Mutational analysis of a minibinder against barnacle obscurin

A phenylalanine on a target loop, flanked by β-strands and further loops, was the most distinctive residue of the site on obscurin from Amphibalanus amphitrite. The binder was a helical protein of 76 residues. All structures and outcomes here were computed, not measured in an assay.

Target sequence: MHEACASMQPSDRTRAVSVSVPNEEVKQPAFKTFPASATVTEGEPAKFNIVLEKSAAKVTWCKDGKPLDSSSTHLKMTGEKTKHQLLIPACVPTDVGQYSVRAQGKKHETSANFSLNVLPKQE

Starting binder: SDEAAREFAISFMRQYRENILELPKRFPKKIFKRDMLSNMRSYLSNRLSEKTVDRMMRRIERDFDEVFDMIVREAQ

That phenylalanine, target Phe34, lay against the binder's first and third helices, and the third helix also ran along the target strand from Thr110 to Ser115. Each variant was compared with the reference, the best design up to that point, which was initially the starting binder.

The first variant combined Asp35→Glu, Tyr43→Arg and Ser45→Val in the binder's third helix. Asp35 had hydrogen-bonded to target Ser37 and Ser115, Tyr43 had rested on target Phe34, and Ser45 had grazed target Lys27. The variant showed greatly reduced predicted binding. No reliable placement emerged, so new contacts could not be assigned. A longer acid or a charge beside Phe34 may have fitted poorly, but neither was tested alone.

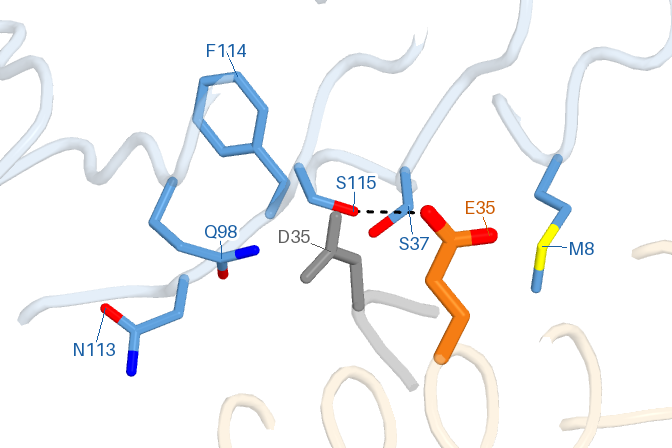
Asp35→Glu near target Ser37, Asn113 and Ser115, with the old side chain gray, the new one orange and target residues blue. These views use one predicted model apiece and draw its polar contacts as dashes; a bond that most other predictions lack is treated as absent in the text.

Tyr16→Phe, Phe27→His and Arg47→Lys came next. Tyr16 had contacted target Phe34 and Ala36, and Phe27 target Ser37, Ser115 and Asn117. Arg47 had met target Val26, the Phe31 backbone and Glu53. The mutations were expected to leave the complex about as stable. In a shifted pose, Phe16 retained only target Ala36, His27 only Ser115, and Lys47 only the Glu53 salt bridge, suggesting that the lost contacts were dispensable.

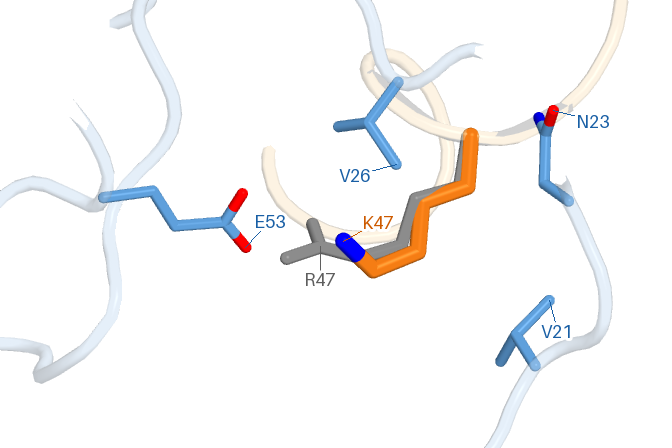
Arg47→Lys near target Val26 and Glu53, with the old binder laid onto the new pose.

Ser38→Gly, Asn39→Asp and Arg47→Glu altered the third helix. Ser38 and Asn39 had hydrogen-bonded to target Asn113, and Arg47 had paired with target Glu53. With these in place, the target was predicted to be engaged far worse than by the reference. The binder could not be placed with confidence. Plausibly, Glu47 repelled target Glu53, Asp39 lacked the amide's hydrogen-bond donor, or glycine loosened the helix.

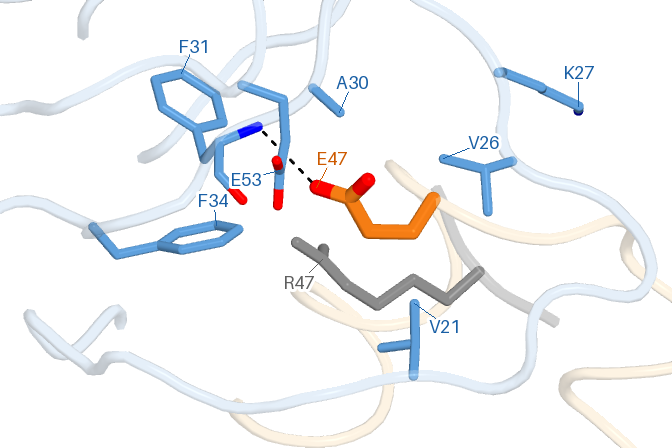
Arg47→Glu near target Val26, Phe31 and Glu53.

Phe12→Tyr, Phe27→Leu and Tyr43→Val changed aromatic residues. Phe12 and Tyr43 had lain against target Phe34, and Phe27 against target Ser37, Ser115 and Asn117. Scored against the target, the variant gave a large loss in predicted affinity. The pose moved, leaving Tyr12 skimming target Val17, Leu27 on Ser115 and the smaller Val43 on Phe34. Since His27 had been tolerated, thinner packing around target Phe34 was the likelier cause.

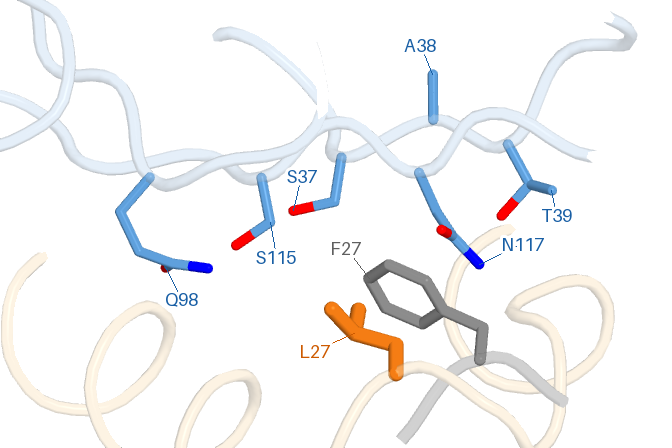
Phe27→Leu near target Ser37, Ser115 and Asn117.

Asn39→Leu replaced a residue that had packed against target Phe34 and Ala112 and hydrogen-bonded to the Asn113 backbone. Its modelled binding was weaker than that of the reference. Leucine preserved the packing but could not form the bond, and binder Tyr16 left target Phe34 as the pose shifted. The strand's backbone probably needed a polar partner here, most suitably an amide, given the earlier Asp39 variant.

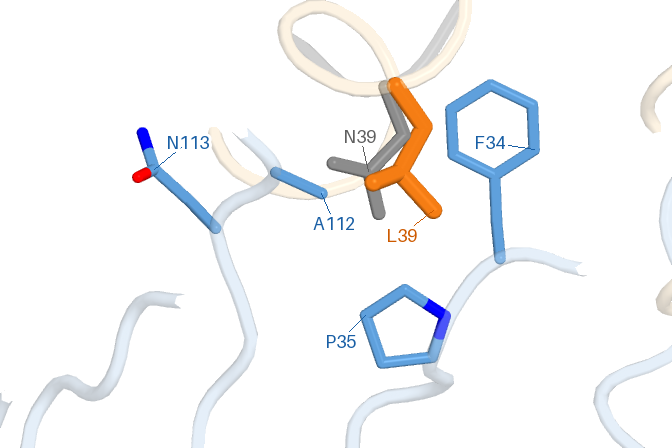
Asn39→Leu near target Phe34, Ala112 and Asn113.

Asn19→Ala, Ile31→Thr and Ser42→Ala were made together. Asn19 had touched target Ala36, and Ile31 had brushed target Gln98 and Ser115. Ser42 had met target Phe34 and hydrogen-bonded to Thr110 and Ser111. The variant showed essentially unchanged predicted binding. Ala19 and Thr31 made only glancing contact, while Ala42 stayed on target Phe34 without the hydrogen bonds, which therefore appeared to contribute little.

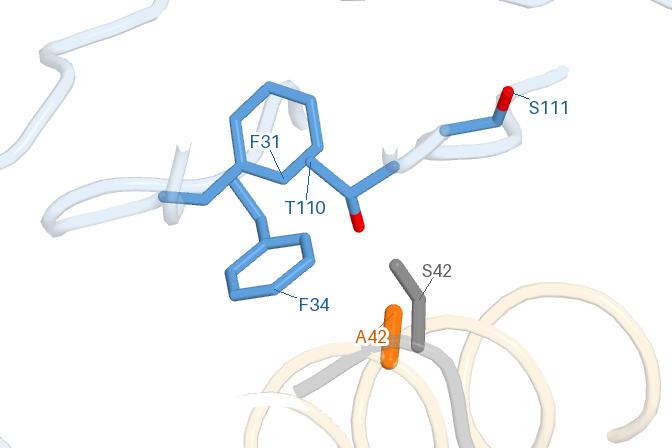
Ser42→Ala near target Phe34, Thr110 and Ser111.

Tyr16→His changed a first-helix residue that had packed on target Phe34 and Ala36 and hydrogen-bonded to the Phe34 backbone. It was expected to leave the complex largely unchanged in strength. Histidine only just reached target Phe34 in an altered pose. As with Phe16, this suggested that the tyrosine's hydroxyl was not required.

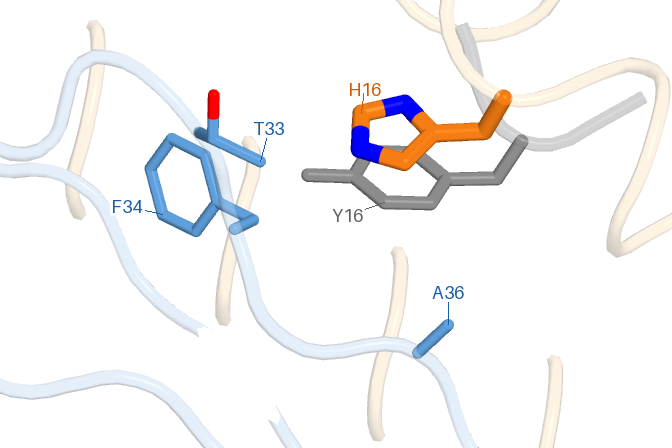
Tyr16→His near target Thr33, Phe34 and Ala36.

Ile31→Thr was then tested alone, where isoleucine had made marginal contact with target Gln98 and Ser115. With threonine in place, the target was engaged about as well as by the reference in the prediction. The contact stayed marginal, probably too slight for polarity to matter.

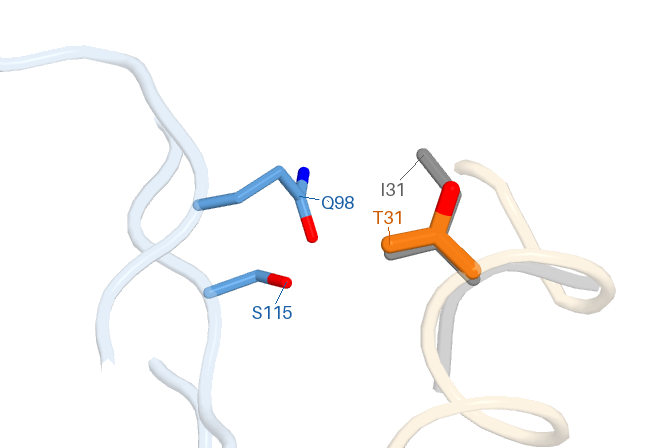
Ile31→Thr near target Gln98 and Ser115.

Tyr16→His was combined with Phe27→Glu and Asn46→Ser. Tyr16 had contacted target Phe34 and Ala36, and Phe27 the strands around target Ser115. Asn46 had hydrogen-bonded to target Lys27, Pro29 and Thr110. The variant gave no clear change in computed affinity. His16 again grazed target Phe34, and Glu27 hydrogen-bonded to target Ser115. Ser46 kept the backbone-to-backbone bond with target Lys27 and the packing on Ala30, neither of which apparently required asparagine.

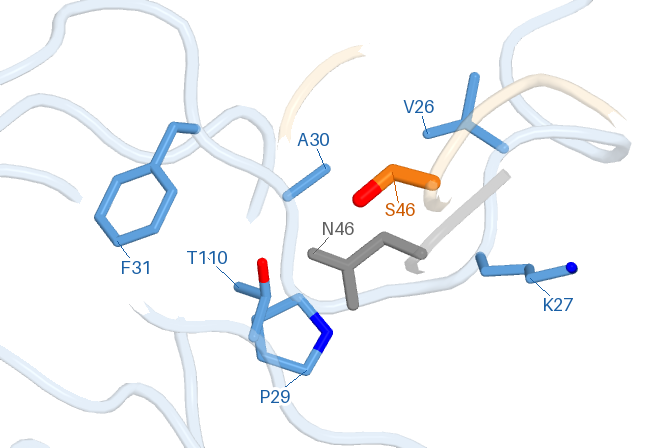
Asn46→Ser near target Lys27, Pro29, Ala30 and Thr110.

Ile31→Leu returned to the residue that had lightly touched target Gln98 and Ser115. Predicted binding was on par with that of the reference. Leucine packed more fully against both, but covering these polar side chains with hydrocarbon presumably offered little.

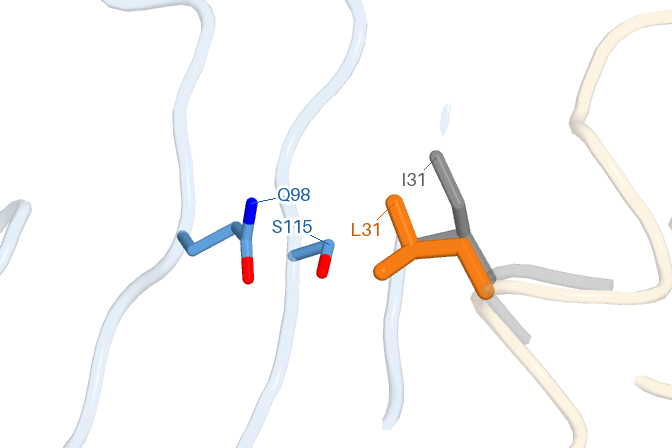
Ile31→Leu near target Gln98 and Ser115.

Ser42→Tyr enlarged a residue that had contacted target Phe34 and hydrogen-bonded to Thr110 and Ser111. The variant showed about the same modelled binding. The pose adjusted, and the ring lay against target Phe34 and Ser111 without those bonds. Together with Ala42, this implied latitude in side-chain size.

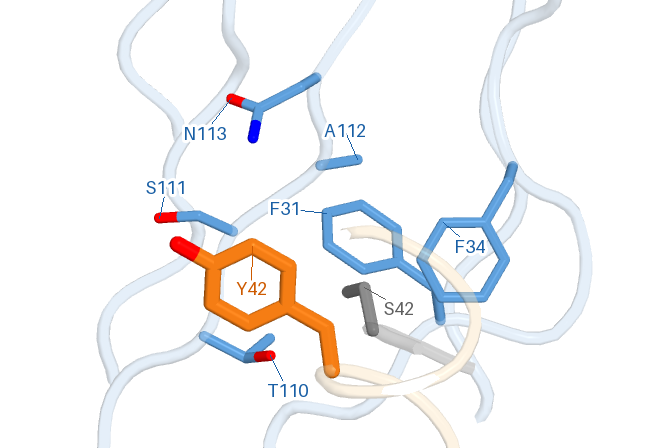
Ser42→Tyr near target Phe34, Thr110 and Ser111.

Glu7→Leu replaced a first-helix residue that had leaned on target Arg13. It was expected to make little difference to the complex. Leucine lost that contact and only brushed target Val17, suggesting that this position was peripheral.

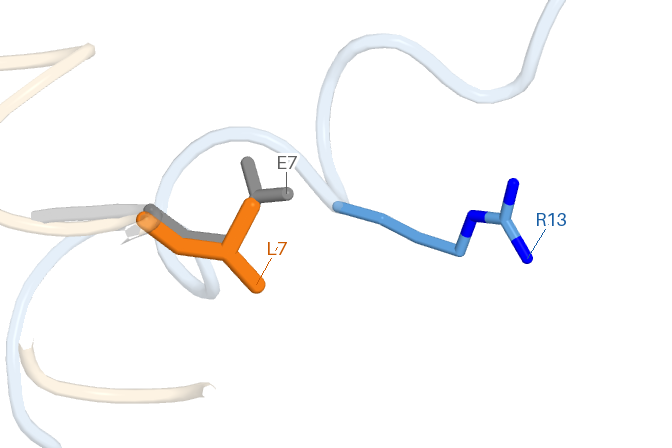
Glu7→Leu near target Arg13.

Glu3→Ala removed an acid near the binder's N-terminus that had formed a salt bridge with target Arg13. With alanine in place, the target was predicted to be engaged about as well as before. Ala3 made no lasting contact. Exposed salt bridges compete with water and often add little, which may have applied here.

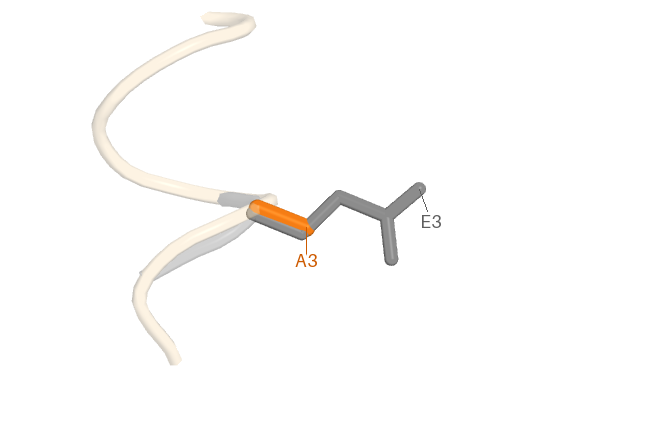
Glu3→Ala, with the old binder laid onto the new pose and no target residue close enough to be drawn.

Pro24→Lys, Asn46→Asp and Ile60→Val spanned the second, third and fourth helices. Pro24 had rested on target Thr39, Asn46 had hydrogen-bonded to target Lys27, Pro29 and Thr110, and Ile60 had no regular target contact. The variant gave a gain in predicted affinity and became the reference, carrying all three mutations forward. Lys24 and Val60 had no persistent target partners. Asp46 kept the bonds to target Lys27 and Thr110, lost that to Pro29 and gained one to His108. The shifted pose also brought binder Leu23 onto target Ser37 and Ala38. A carboxylate suits histidine and threonine donors, but its contribution was not isolated.

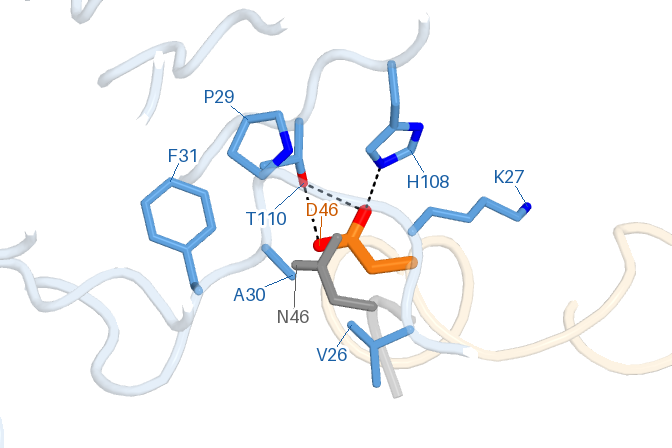
Asn46→Asp near target Lys27, Ala30, His108 and Thr110.

Phe32→Tyr added a hydroxyl to a third-helix residue that had made no consistent target contact. Computed binding was stronger than that of the reference, and the mutation was retained. Tyr32 likewise stayed off the target, so its own contacts did not explain the gain. Binder Phe27 newly reached target Ala38 and Leu116, and the binder Arg26 backbone bonded to target Asn117, while binder Asn19 and Leu23 lost packing. An indirect adjustment of the neighboring loop was one possibility.

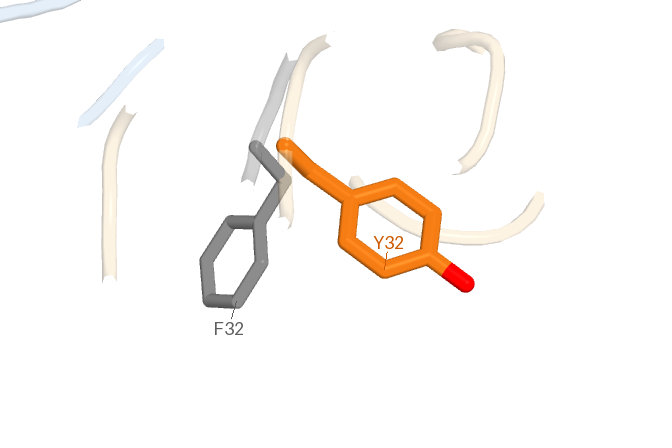
Phe32→Tyr, with no target residue close enough to be drawn.

Glu18→Phe, Ile31→Leu and Asp46→Lys were applied to this reference. Glu18 had no stable target partner, Ile31 had packed on target Gln98, and Asp46 had hydrogen-bonded to target Lys27, His108 and Thr110. The variant showed sharply reduced predicted binding. In a displaced pose, Phe18 remained off the target and Leu31 scarcely reached target Gln98. Lys46 lost the bonds to target His108 and Thr110, bonded to the Pro29 backbone and lay against Lys27. Because Leu31 had been tolerated earlier, a long, positive side chain beside the target lysine was the likeliest cause, although Phe18 could not be excluded.

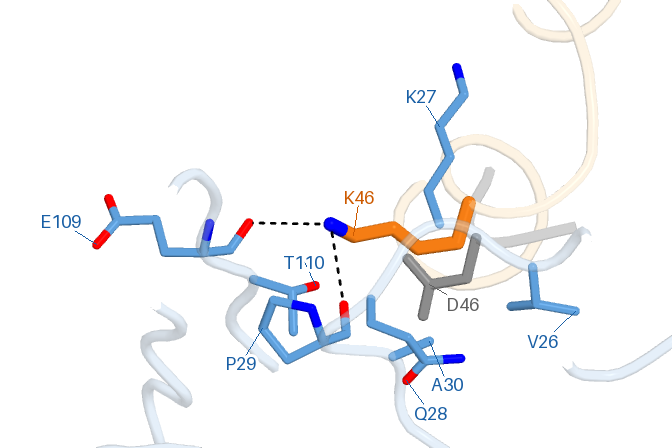
Asp46→Lys near target Lys27, Pro29, Ala30 and Thr110.

The best design overall carried Pro24→Lys, Phe32→Tyr, Asn46→Asp and Ile60→Val. It was predicted to bind better than the starting binder, with a confidently modelled interface.

Final binder: SDEAAREFAISFMRQYRENILELKKRFPKKIYKRDMLSNMRSYLSDRLSEKTVDRMMRRVERDFDEVFDMIVREAQ

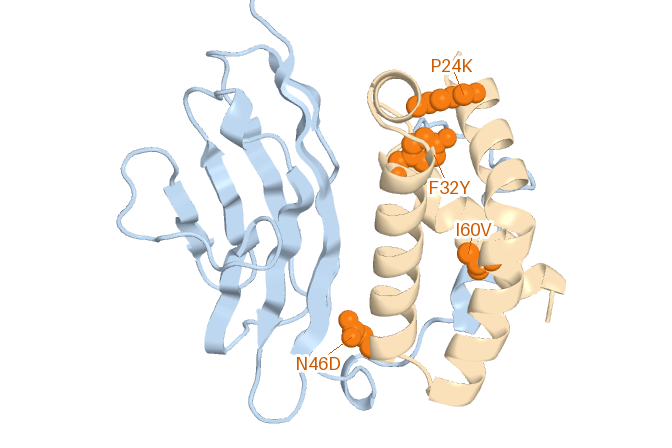
The final complex, with the target pale blue, the binder pale orange and the side chains that differ from the start shown as orange spheres.

The predictions favored a binder that enclosed target Phe34 and supplied polar partners to the adjacent strand. Binder Asn39 had the most direct support, as an amide bonding to the target Asn113 backbone, and leucine there was unfavorable on its own. Evidence from combined mutations favored aromatic Phe12 and Tyr43 against target Phe34, with Asp35 facing target Ser115 and Ser38 facing target Asn113. It also favored a short polar residue at binder position 46, preferably aspartate near target His108 and Thr110, and arginine or lysine at 47 opposite target Glu53. Tyrosine was preferred at binder position 32, apparently indirectly. Binder positions 3, 7, 16, 19, 27, 31 and 42 accepted substitutions without predicted benefit. The changes to avoid, mostly inferred from combinations, were removing the amide at 39, replacing the ring at 43, placing lysine at 46 and placing an acid at 47.